# A nanobody against the sheet edge of an archaeal acylphosphatase

The nanobody covered an exposed strand of an archaeal acylphosphatase and part of the β-sheet face beside it. This surface offered backbone groups for hydrogen bonding alongside a mixture of aliphatic, polar and charged side chains. Every structure and outcome described here was computed, and none rests on a binding measurement.

Target sequence: MILCKLIASGRVQGVNYRWFVRRQAVALGIRGYVKNLPDGTVEIVAEAESAEVMQKFKAAIARKAKDWGPLSASGGKGPLSVGQKVGPQVETLQTVHEAENKAPAYSSFEIAR

Starting nanobody: QVQLQESGGGLVQAGGSLRLSCAASGSISSHFSMGWYRQAPGKQRELLASIFSSGSTNYADSVKDRFTISRDNAKNTVYLQINSLKPEDTAVYYCNSLQPRGPGPSTEYWGQGTQVTVSS

Here is the predicted structure of the unmutated complex.
Amino acid sequence: MILCKLIASGRVQGVNYRWFVRRQAVALGIRGYVKNLPDGTVEIVAEAESAEVMQKFKAAIARKAKDWGPLSASGGKGPLSVGQKVGPQVETLQTVHEAENKAPAYSSFEIAR
Amino acid sequence: QVQLQESGGGLVQAGGSLRLSCAASGSISSHFSMGWYRQAPGKQRELLASIFSSGSTNYADSVKDRFTISRDNAKNTVYLQINSLKPEDTAVYYCNSLQPRGPGPSTEYWGQGTQVTVSS
């Protein structure tokens, strides 16, 4: 198991980024949480089965603005909700901690307040 | 639980160097991650450097040419060598650790801090 703490910077609050992060975490079997911080950044604690899964998760949640679009019919391919006008724009995704663990620390992936 | 104790701060002239230490004690995982932060009065806490359980390191761009993080796993101690110090480096320096554990909330721990004061 790999445990990481990540800090996402950019346009990441008020744009459904935490919901998108949770969707990616559930799809990849990631456990942990995502939380808005007072400084405008987003904290993500992620627990993955392997370094490979962790890298896939990091890549998925660090997508640039050009990769974002609505989830509408065949024209939408990004993480935006139907009706959402402004998408997340992750300028940086910084790994601030990385550690191995032998047992799961989390049972699910939650949006923390 | 885990206690972190910083040491090595103090008053230093501009251009000088210090070596900060962060000793971990208590229920320590053998696969922990450590980071160094600083906070000047009225400013937000700034990440400076991390050393991961693998031994890999990461640095903030503002300090990567002057600061070096290192680890002594036998002593559960992490060091921050801070060179070519400037008055703007004046801050309280904190270490923190992410300790992998069994089920439960995040196991992130912070030290009490050590003051670094750089005079011109």
């Amino acid at each position: 198991m790999i445990l990481c703490k990540l800090i996402a910077s950019g346009r990441v609050q008020g744009v459904n980024y935490r919901w998108f992060v949770r969707r990616q975490a559930v799809a990849l079997g990631i456990r942990g949480y995502v939380k808005n911080l007072p400084d405008g950044t987003v904290e993500i604690v992620a627990e993955a089965e392997s370094a490979e899964v962790m890298q896939k998760f990091k890549a998925a949640i660090a997508r640039k603005a050009k990769d974002w679009g609505p989830l509408s019919a065949s024209g939408g391919k990004g993480p935006l909700s139907v009706g959402q006008k402004v998408g997340p724009q992750v300028e940086t995704l910084q790994t601030v901690h990385e550690a191995e663990n032998k047992a799961p620390a989390y049972s699910s992936f939650e949006i923390a307040r | 639980q885990v206690q972190l104790q910083e040491s090595g701060g103090g008053l230093v002239q501009a251009g000088g160097s210090l070596r900060l230490s962060c000793a971990a004690s208590g229920s320590i995982s053998s696969h922990f991650s450590m980071g160094w932060y600083r906070q000047a009065p009225g400013k937000q806490r700034e990440l400076l450097a991390s050393i991961f359980s693998s031994g890999s390191t990461n640095y903030a761009d503002s300090v990567k040419d002057r600061f070096t993080i290192s680890r002594d796993n036998a002593k559960n101690t992490v060091y921050l060598q801070i060179n070519s110090l400037k008055p703007e480096d004046t801050a309280v320096y904190y270490c923190n650790s992410l300790q992998p554990r069994g089920p439960g909330p995040s196991t992130e721990y912070w030290g009490q801090g050590t003051q670094v004061t750089v005079s011109s």

Residues are numbered sequentially along each chain, without an antibody numbering scheme. In the starting model, binder Ser33, Ser50, Ser53 and Asn58 hydrogen-bonded to the target backbone between Thr95 and Glu100, while binder Ser33, Phe52, Asn96 and Leu98 surrounded target His97. Each round added mutations to the running best, initially this nanobody, and was compared with it.

## The strand around target His97

In round 1, Ser33Asp+Phe52Tyr+Asn96Met ranked far worse. Binder Ser33 in CDR1 and Asn96 in CDR3 had both hydrogen-bonded to target His97, with Phe52 of CDR2 lying against it. The variant could not be placed reliably, but methionine cannot reproduce the asparagine's hydrogen bonding, and aspartate may have been repelled by target Glu98.

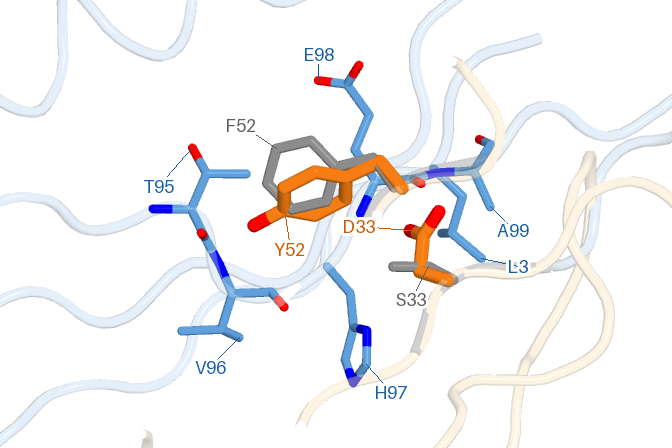
Phe52Tyr and Ser33Asp are overlaid on the earlier pose, with old side chains gray, new ones orange, and target Leu3 and Thr95 to Ala99 blue. In every panel, a dashed line is a polar contact in that particular model; the description keeps to bonds found in a majority of the models.

Round 2, Ser50Leu+Phe52His+Ser97Gln, was strongly disfavored by the calculation. Leucine removed the CDR2 hydroxyl that had bonded to the backbone of target Val96, and histidine made the ring facing target Thr95, His97 and Glu98 more polar. Binder Ser97 had only grazed the target. No dependable pose showed which change mattered.

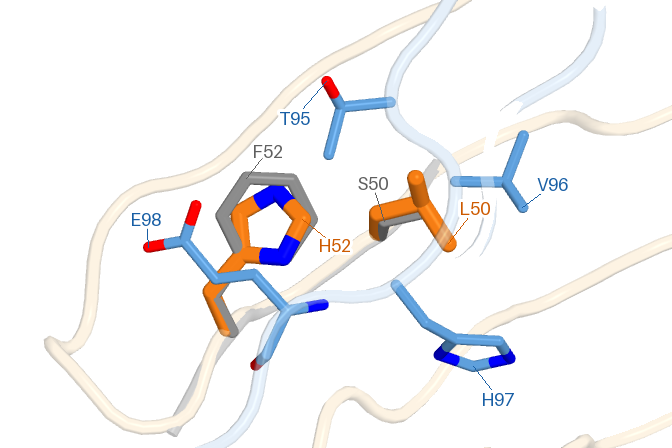
Phe52His and Ser50Leu are shown on the earlier pose beside target Thr95 to Glu98.

His31Arg+Pro100Lys ranked far worse in round 3. Binder His31 had rested on target Glu100, and binder Pro100 on target Ala99 to Asn101. Although positive charges might seem suited to a nearby glutamate, no convincing complex emerged, perhaps because CDR3 needed the proline's rigidity.

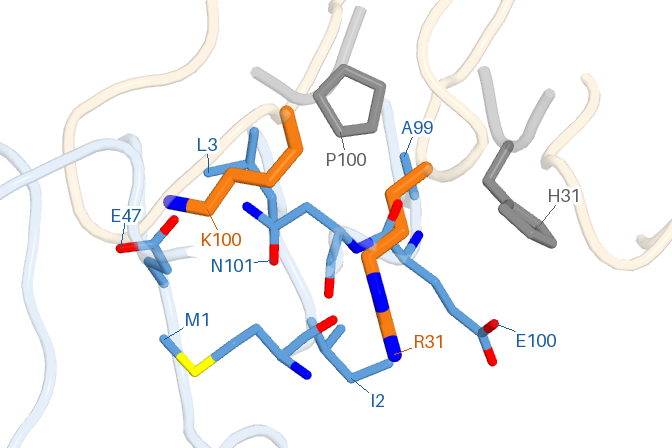
Pro100Lys and His31Arg are laid onto the earlier pose near target Leu3, Glu47 and Ala99 to Asn101.

The calculation strongly disfavored Phe52Tyr+Arg101Tyr in round 4. Binder Arg101 had scarcely reached target Asn101, whereas Phe52 sat directly on the strand, where an added hydroxyl may have been hard to accommodate. The variant's placement was too uncertain to confirm this.

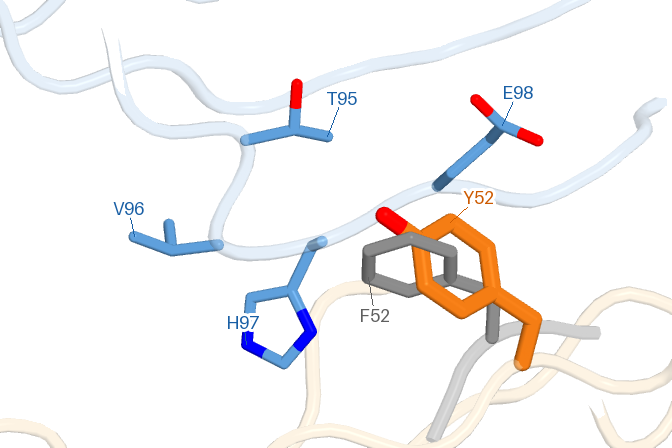
Phe52Tyr appears on the earlier pose against target Thr95 to Glu98.

Round 5 combined Ser33His+Asn58Ile+Pro103Trp and ranked far worse. Isoleucine could not keep binder Asn58's hydrogen bond to the backbone of target Thr95, and histidine may have crowded target His97. Binder Pro103 had only brushed target Pro104 and Ala105, and without a reliable pose the tryptophan's role stayed unknown.

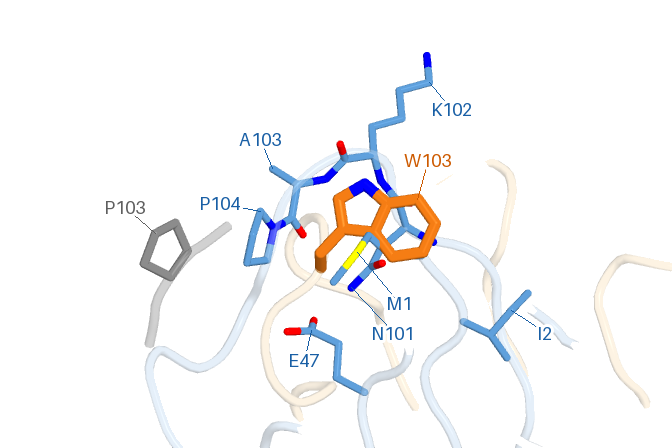
Pro103Trp is overlaid on the earlier pose near target Met1, Ile2 and Asn101 to Pro104.

## CDR3 and the sheet face

In round 6, Met34His+Leu98Ser+Ser106Trp ranked worse. Binder Leu98 had touched target Leu3 and His97, but serine reached only His97, and the histidine at binder position 34 made no lasting contact. The new tryptophan covered target Leu3, Cys4, Lys5 and His97, and binder Pro100 gained target Leu3, while binder Glu108 stopped packing against target Lys5. The added coverage apparently did not offset the losses.

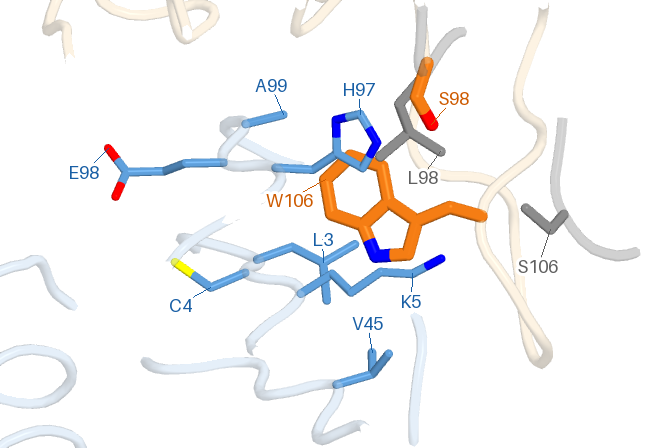
Ser106Trp and Leu98Ser are shown near target Leu3 to Lys5 and His97, with the old binder laid onto the new pose.

Phe52Leu+Leu98Tyr was disfavored by the calculation in round 7. Both binder positions had flanked target His97, and one lost an aromatic ring as the other gained one. The variant had no trustworthy pose, so its contacts could not explain the result.

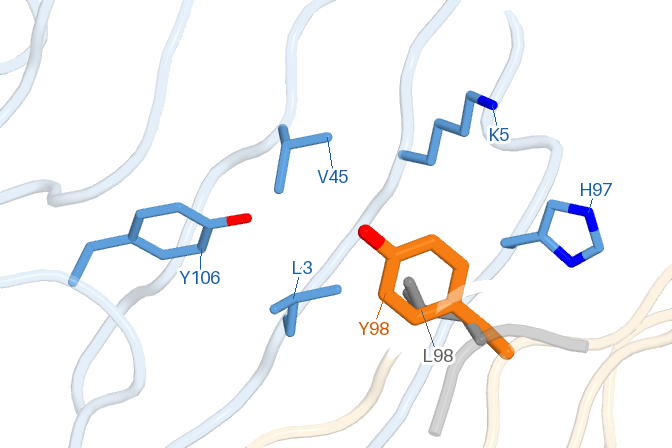
Leu98Tyr is shown with target Leu3, Lys5, Val45, His97 and Tyr106.

Round 8, Leu98Trp+Arg101Tyr+Pro105Phe, ranked better. The tryptophan kept leucine's contacts with target Leu3 and His97 and extended to Cys4, Lys5, Val45, Glu98 and Ala99. The other two positions had hardly met the target before. Binder Tyr101 now lay against target Asn101, Ala105 and Tyr106, and binder Phe105 against target Tyr33 and Ala112.

Nearby, binder Pro100 traded target Ala99 for Leu3 and formed a backbone hydrogen bond to target Tyr106. Binder Ser106 bonded to target Tyr33, although binder Phe52 lost target Thr95. Broad rings probably buried this surface more fully, but no mutation could be credited alone. All three were carried into the new running best.

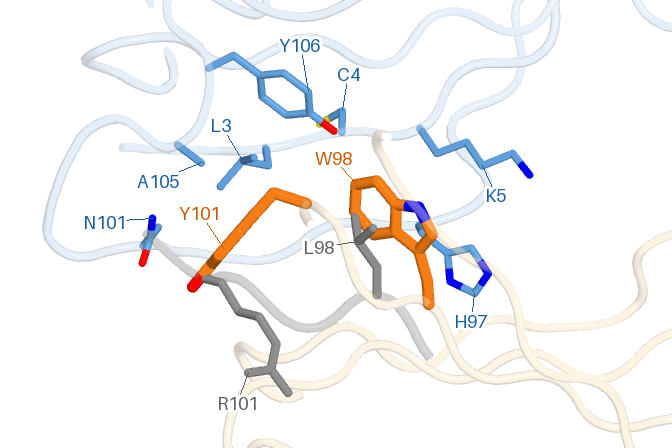
Leu98Trp and Arg101Tyr are shown with target Leu3 to Lys5, His97, Asn101, Ala105 and Tyr106.

## The center and rim of the interface

Gly35Leu+Ser53Tyr+Trp98Tyr ranked far worse in round 9. Binder Gly35 had sat just within reach of target His97, and binder Ser53 had paired with the backbone of target Glu98. Bulk at either position may have obstructed the strand, while tyrosine offered the sheet less surface than tryptophan. The binding geometry remained unresolved.

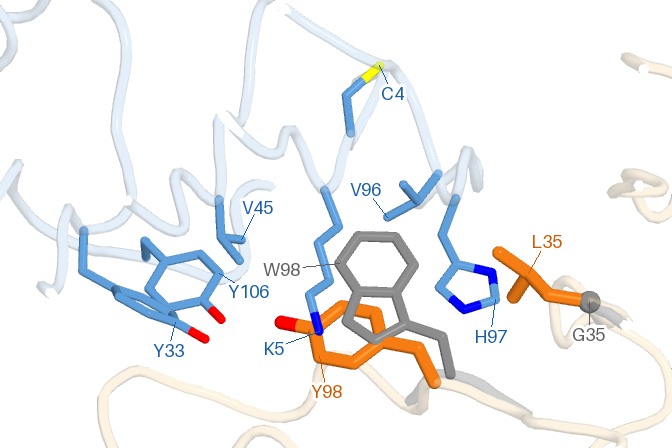
Trp98Tyr and Gly35Leu are placed on the earlier pose near target Lys5, Val45, Val96 and His97.

In round 10, the calculation strongly disfavored Gly35His+Asn96Pro. The histidine made new hydrogen bonds to target His97 and the Val96 backbone, but proline lost the asparagine's bond to His97. The pose shifted, separating binder Ser33 from target His97 and framework Leu47 from target Val96. The new bonds seemed a poor exchange for the original network.

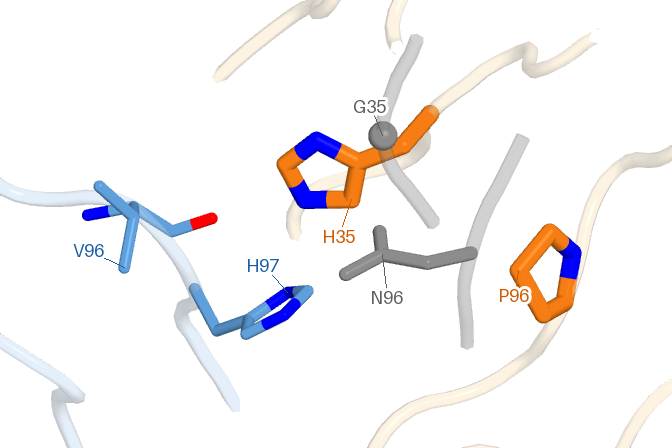
Gly35His and Asn96Pro are shown beside target Val96 and His97.

In round 11, the calculation favored Phe32Leu+Gly104Arg. Binder position 32 in CDR1 made no persistent target contact before or after, and the CDR3 arginine merely skimmed target Tyr106. Binder Phe52 regained target Thr95, while binder Ser53 lost its bond to the backbone of target Glu100. These contacts did not explain the gain, which may have come from loop shape. Both mutations joined the running best.

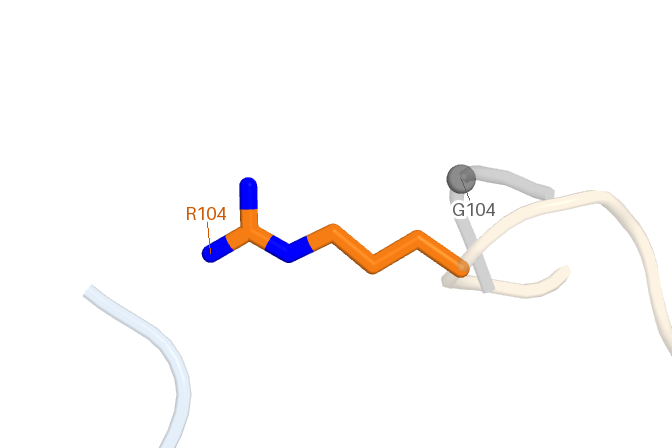
Gly104Arg is shown with no target residue near enough to be drawn.

Round 12, Ser33Thr+Gly35Asp+Phe105Leu, ranked far worse. It added a methyl group and a carboxylate close to target His97 and removed the ring that had covered target Tyr33 and Ala112. Crowding or lost aromatic packing could have been responsible, but no reliable complex was obtained.

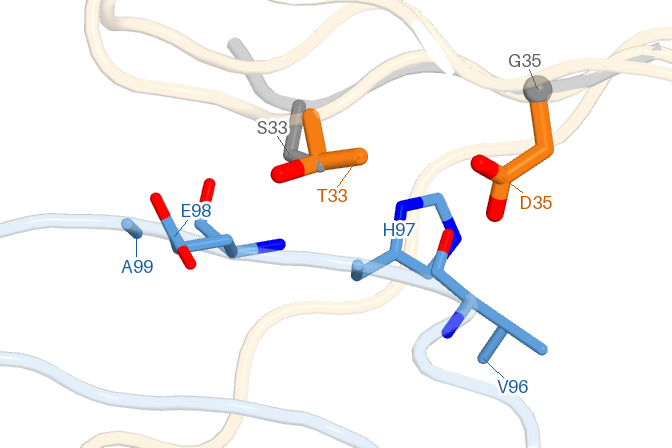
Ser33Thr and Gly35Asp are overlaid on the earlier pose beside target Val96 to Ala99.

## The target's Tyr106 loop and neighboring strands

Pro100Ile+Tyr101Ile+Phe105Tyr was strongly disfavored in round 13. Binder Ile100 touched target Tyr106 but lacked proline's backbone bond to it and its contact with target Leu3. Binder Ile101 lost the tyrosine's hold on target Ala105 and Tyr106, and binder Tyr105 only grazed target Tyr33, Lys35 and Tyr106. CDR3 appeared to have loosened across this patch.

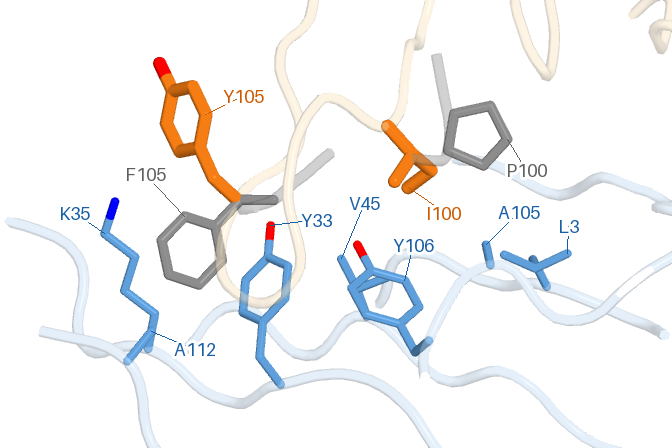
Pro100Ile and Phe105Tyr are shown with target Leu3, Tyr33, Lys35, Tyr106 and Ala112.

In round 14, Ser33Gly+Ser97Arg+Trp98Leu ranked far worse. The nanobody adopted a different pose, in which binder Gly33 bonded through its backbone to target Glu100 and none of the mutated residues engaged target His97. Leucine retained only target Glu98 and Ala99 from the tryptophan's footprint, suggesting that the lost side chains had helped set the orientation.

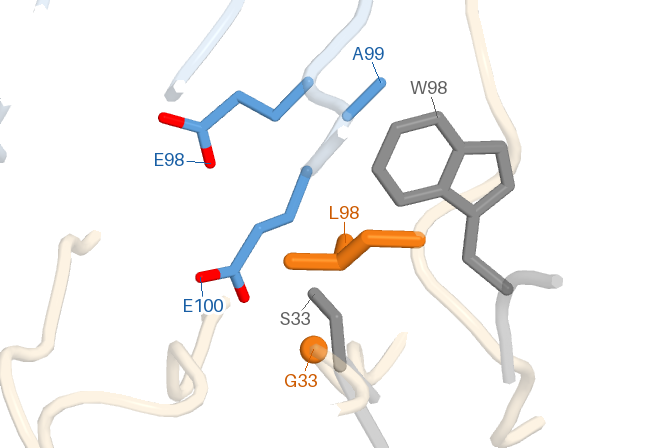
Trp98Leu and Ser33Gly appear near target Glu98 to Glu100, with the old binder laid onto the new pose.

The calculation strongly disfavored Ser33Tyr+Ser50Val+Glu108Tyr in round 15. Both serines had hydrogen-bonded to the target strand, and binder Glu108 had formed a salt bridge with target Lys5 and a hydrogen bond with His97. The replacements were unlikely to preserve these polar links, and the variant found no well-defined pose.

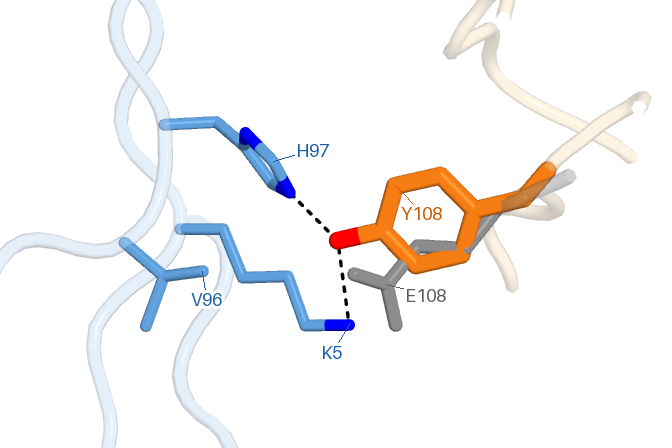
Glu108Tyr is shown beside target Lys5, Val96 and His97.

Round 16, Phe52Tyr+Ser53Leu+Pro100Ile, ranked far worse. It enlarged two CDR2 residues lying against target Glu98 and replaced the proline that bridged target Leu3 and Tyr106. The prediction gave no secure placement, so disruption of either region remained plausible.

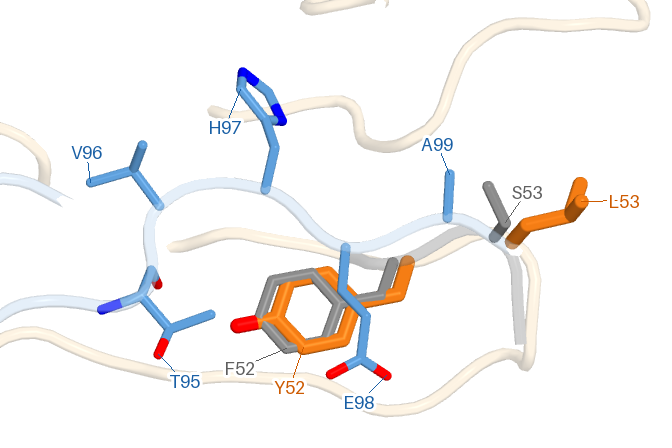
Phe52Tyr and Ser53Leu are laid onto the earlier pose along target Thr95 to Ala99.

Met34Leu+Ser53Arg was strongly disfavored in round 17. Arginine gave up the serine's hydrogen bonds to target Glu98 and packing on Ala99 for a glancing contact with Asn101. Binder Pro100 also lost its bond to target Tyr106, and binder Tyr101 left target Ala105. Because binder Met34 had contributed little contact, arginine was the likelier cause, though it was not tested alone.

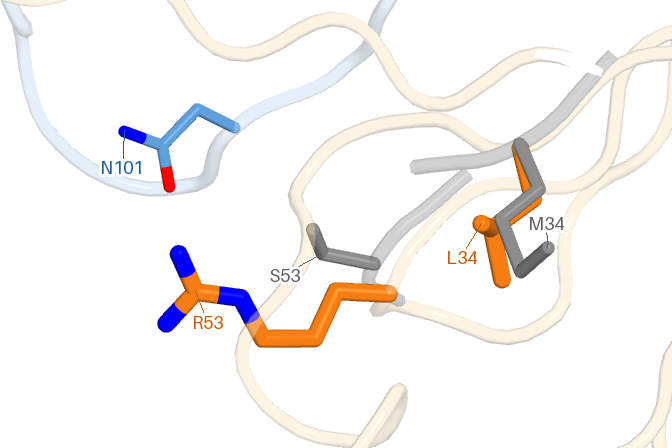
Ser53Arg and Met34Leu are shown with target Asn101, with the old binder laid onto the new pose.

In round 18, Trp98Glu+Pro100Tyr ranked far worse. Both original residues had rested on target Leu3. No credible pose emerged, but glutamate would have put a charge where the indole had covered largely nonpolar surface, and tyrosine would have lacked proline's backbone restraint.

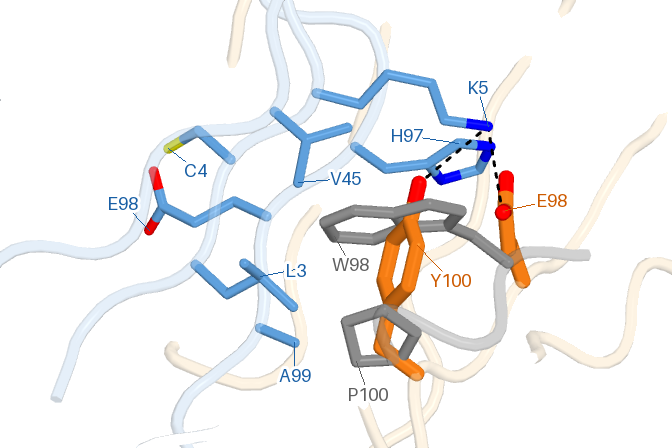
Trp98Glu and Pro100Tyr are shown with target Leu3 to Lys5, Val45 and His97 to Ala99.

Round 19, Arg104Thr+Phe105Tyr+Ser106Tyr, was strongly disfavored by the calculation. Binder Arg104 had been peripheral, but binder Phe105 had covered target Tyr33 and Ala112, and binder Ser106 had hydrogen-bonded to target Tyr33 and Tyr106. The added tyrosines may have overfilled this corner, although the variant could not be positioned with confidence.

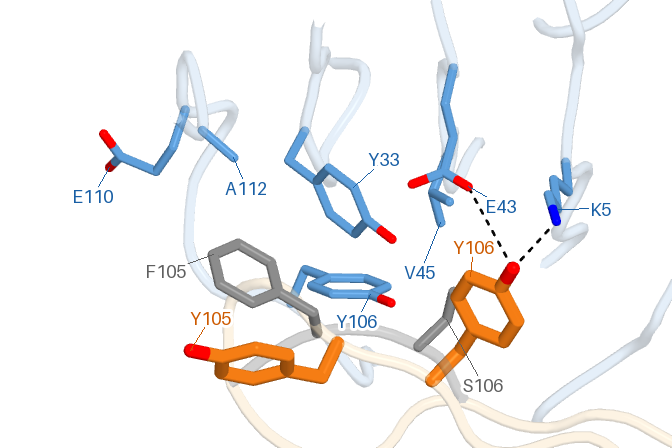
Ser106Tyr and Phe105Tyr are shown near target Tyr33, Glu43, Tyr106, Glu110 and Ala112.

## The whole interface

The best design overall came from round 11 and carried Phe32Leu+Leu98Trp+Arg101Tyr+Gly104Arg+Pro105Phe. It ranked far better than the starting nanobody, and its interface was predicted with moderate confidence.

Final nanobody: QVQLQESGGGLVQAGGSLRLSCAASGSISSHLSMGWYRQAPGKQRELLASIFSSGSTNYADSVKDRFTISRDNAKNTVYLQINSLKPEDTAVYYCNSWQPYGPRFSTEYWGQGTQVTVSS

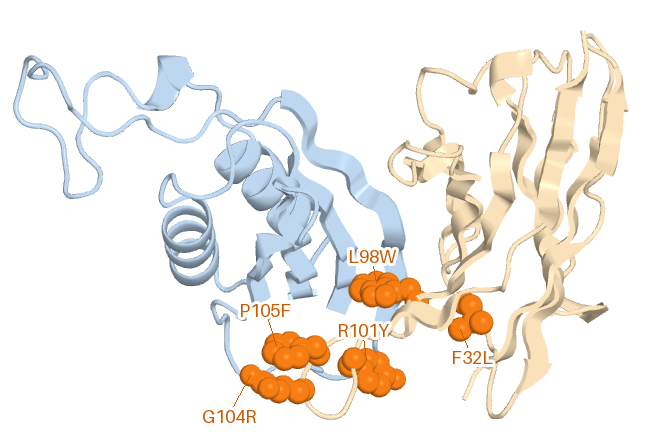
The final complex is shown with the target pale blue, the binder pale orange and side chains that differ from the start as orange spheres.

Every round changed several residues, so preferences at single positions were inferred. Along the target strand, the predictions favored small polar binder residues: Ser33, Ser50, Ser53 and Asn58 for the exposed backbone, and Ser33 and Asn96 for target His97. Binder Leu47 and Phe52 supplied nonpolar packing, and binder Glu108 paired with target Lys5.

Across the sheet face and adjoining loop, the predictions favored an aromatic CDR3, with Trp98 over target Leu3, Val45 and His97, Tyr101 against target Ala105 and Tyr106, and Phe105 against target Tyr33 and Ala112. Compact binder residues Pro100 and Ser106 added hydrogen bonds to the target tyrosines.

The changes to avoid, by the same predictions, were added bulk at binder positions 33, 35, 50 and 53, substitution of Phe52, Asn96 or Pro100, and smaller or more polar replacements for Trp98 and Phe105. The favored designs widened CDR3's coverage while keeping the residues that hydrogen-bonded to the strand.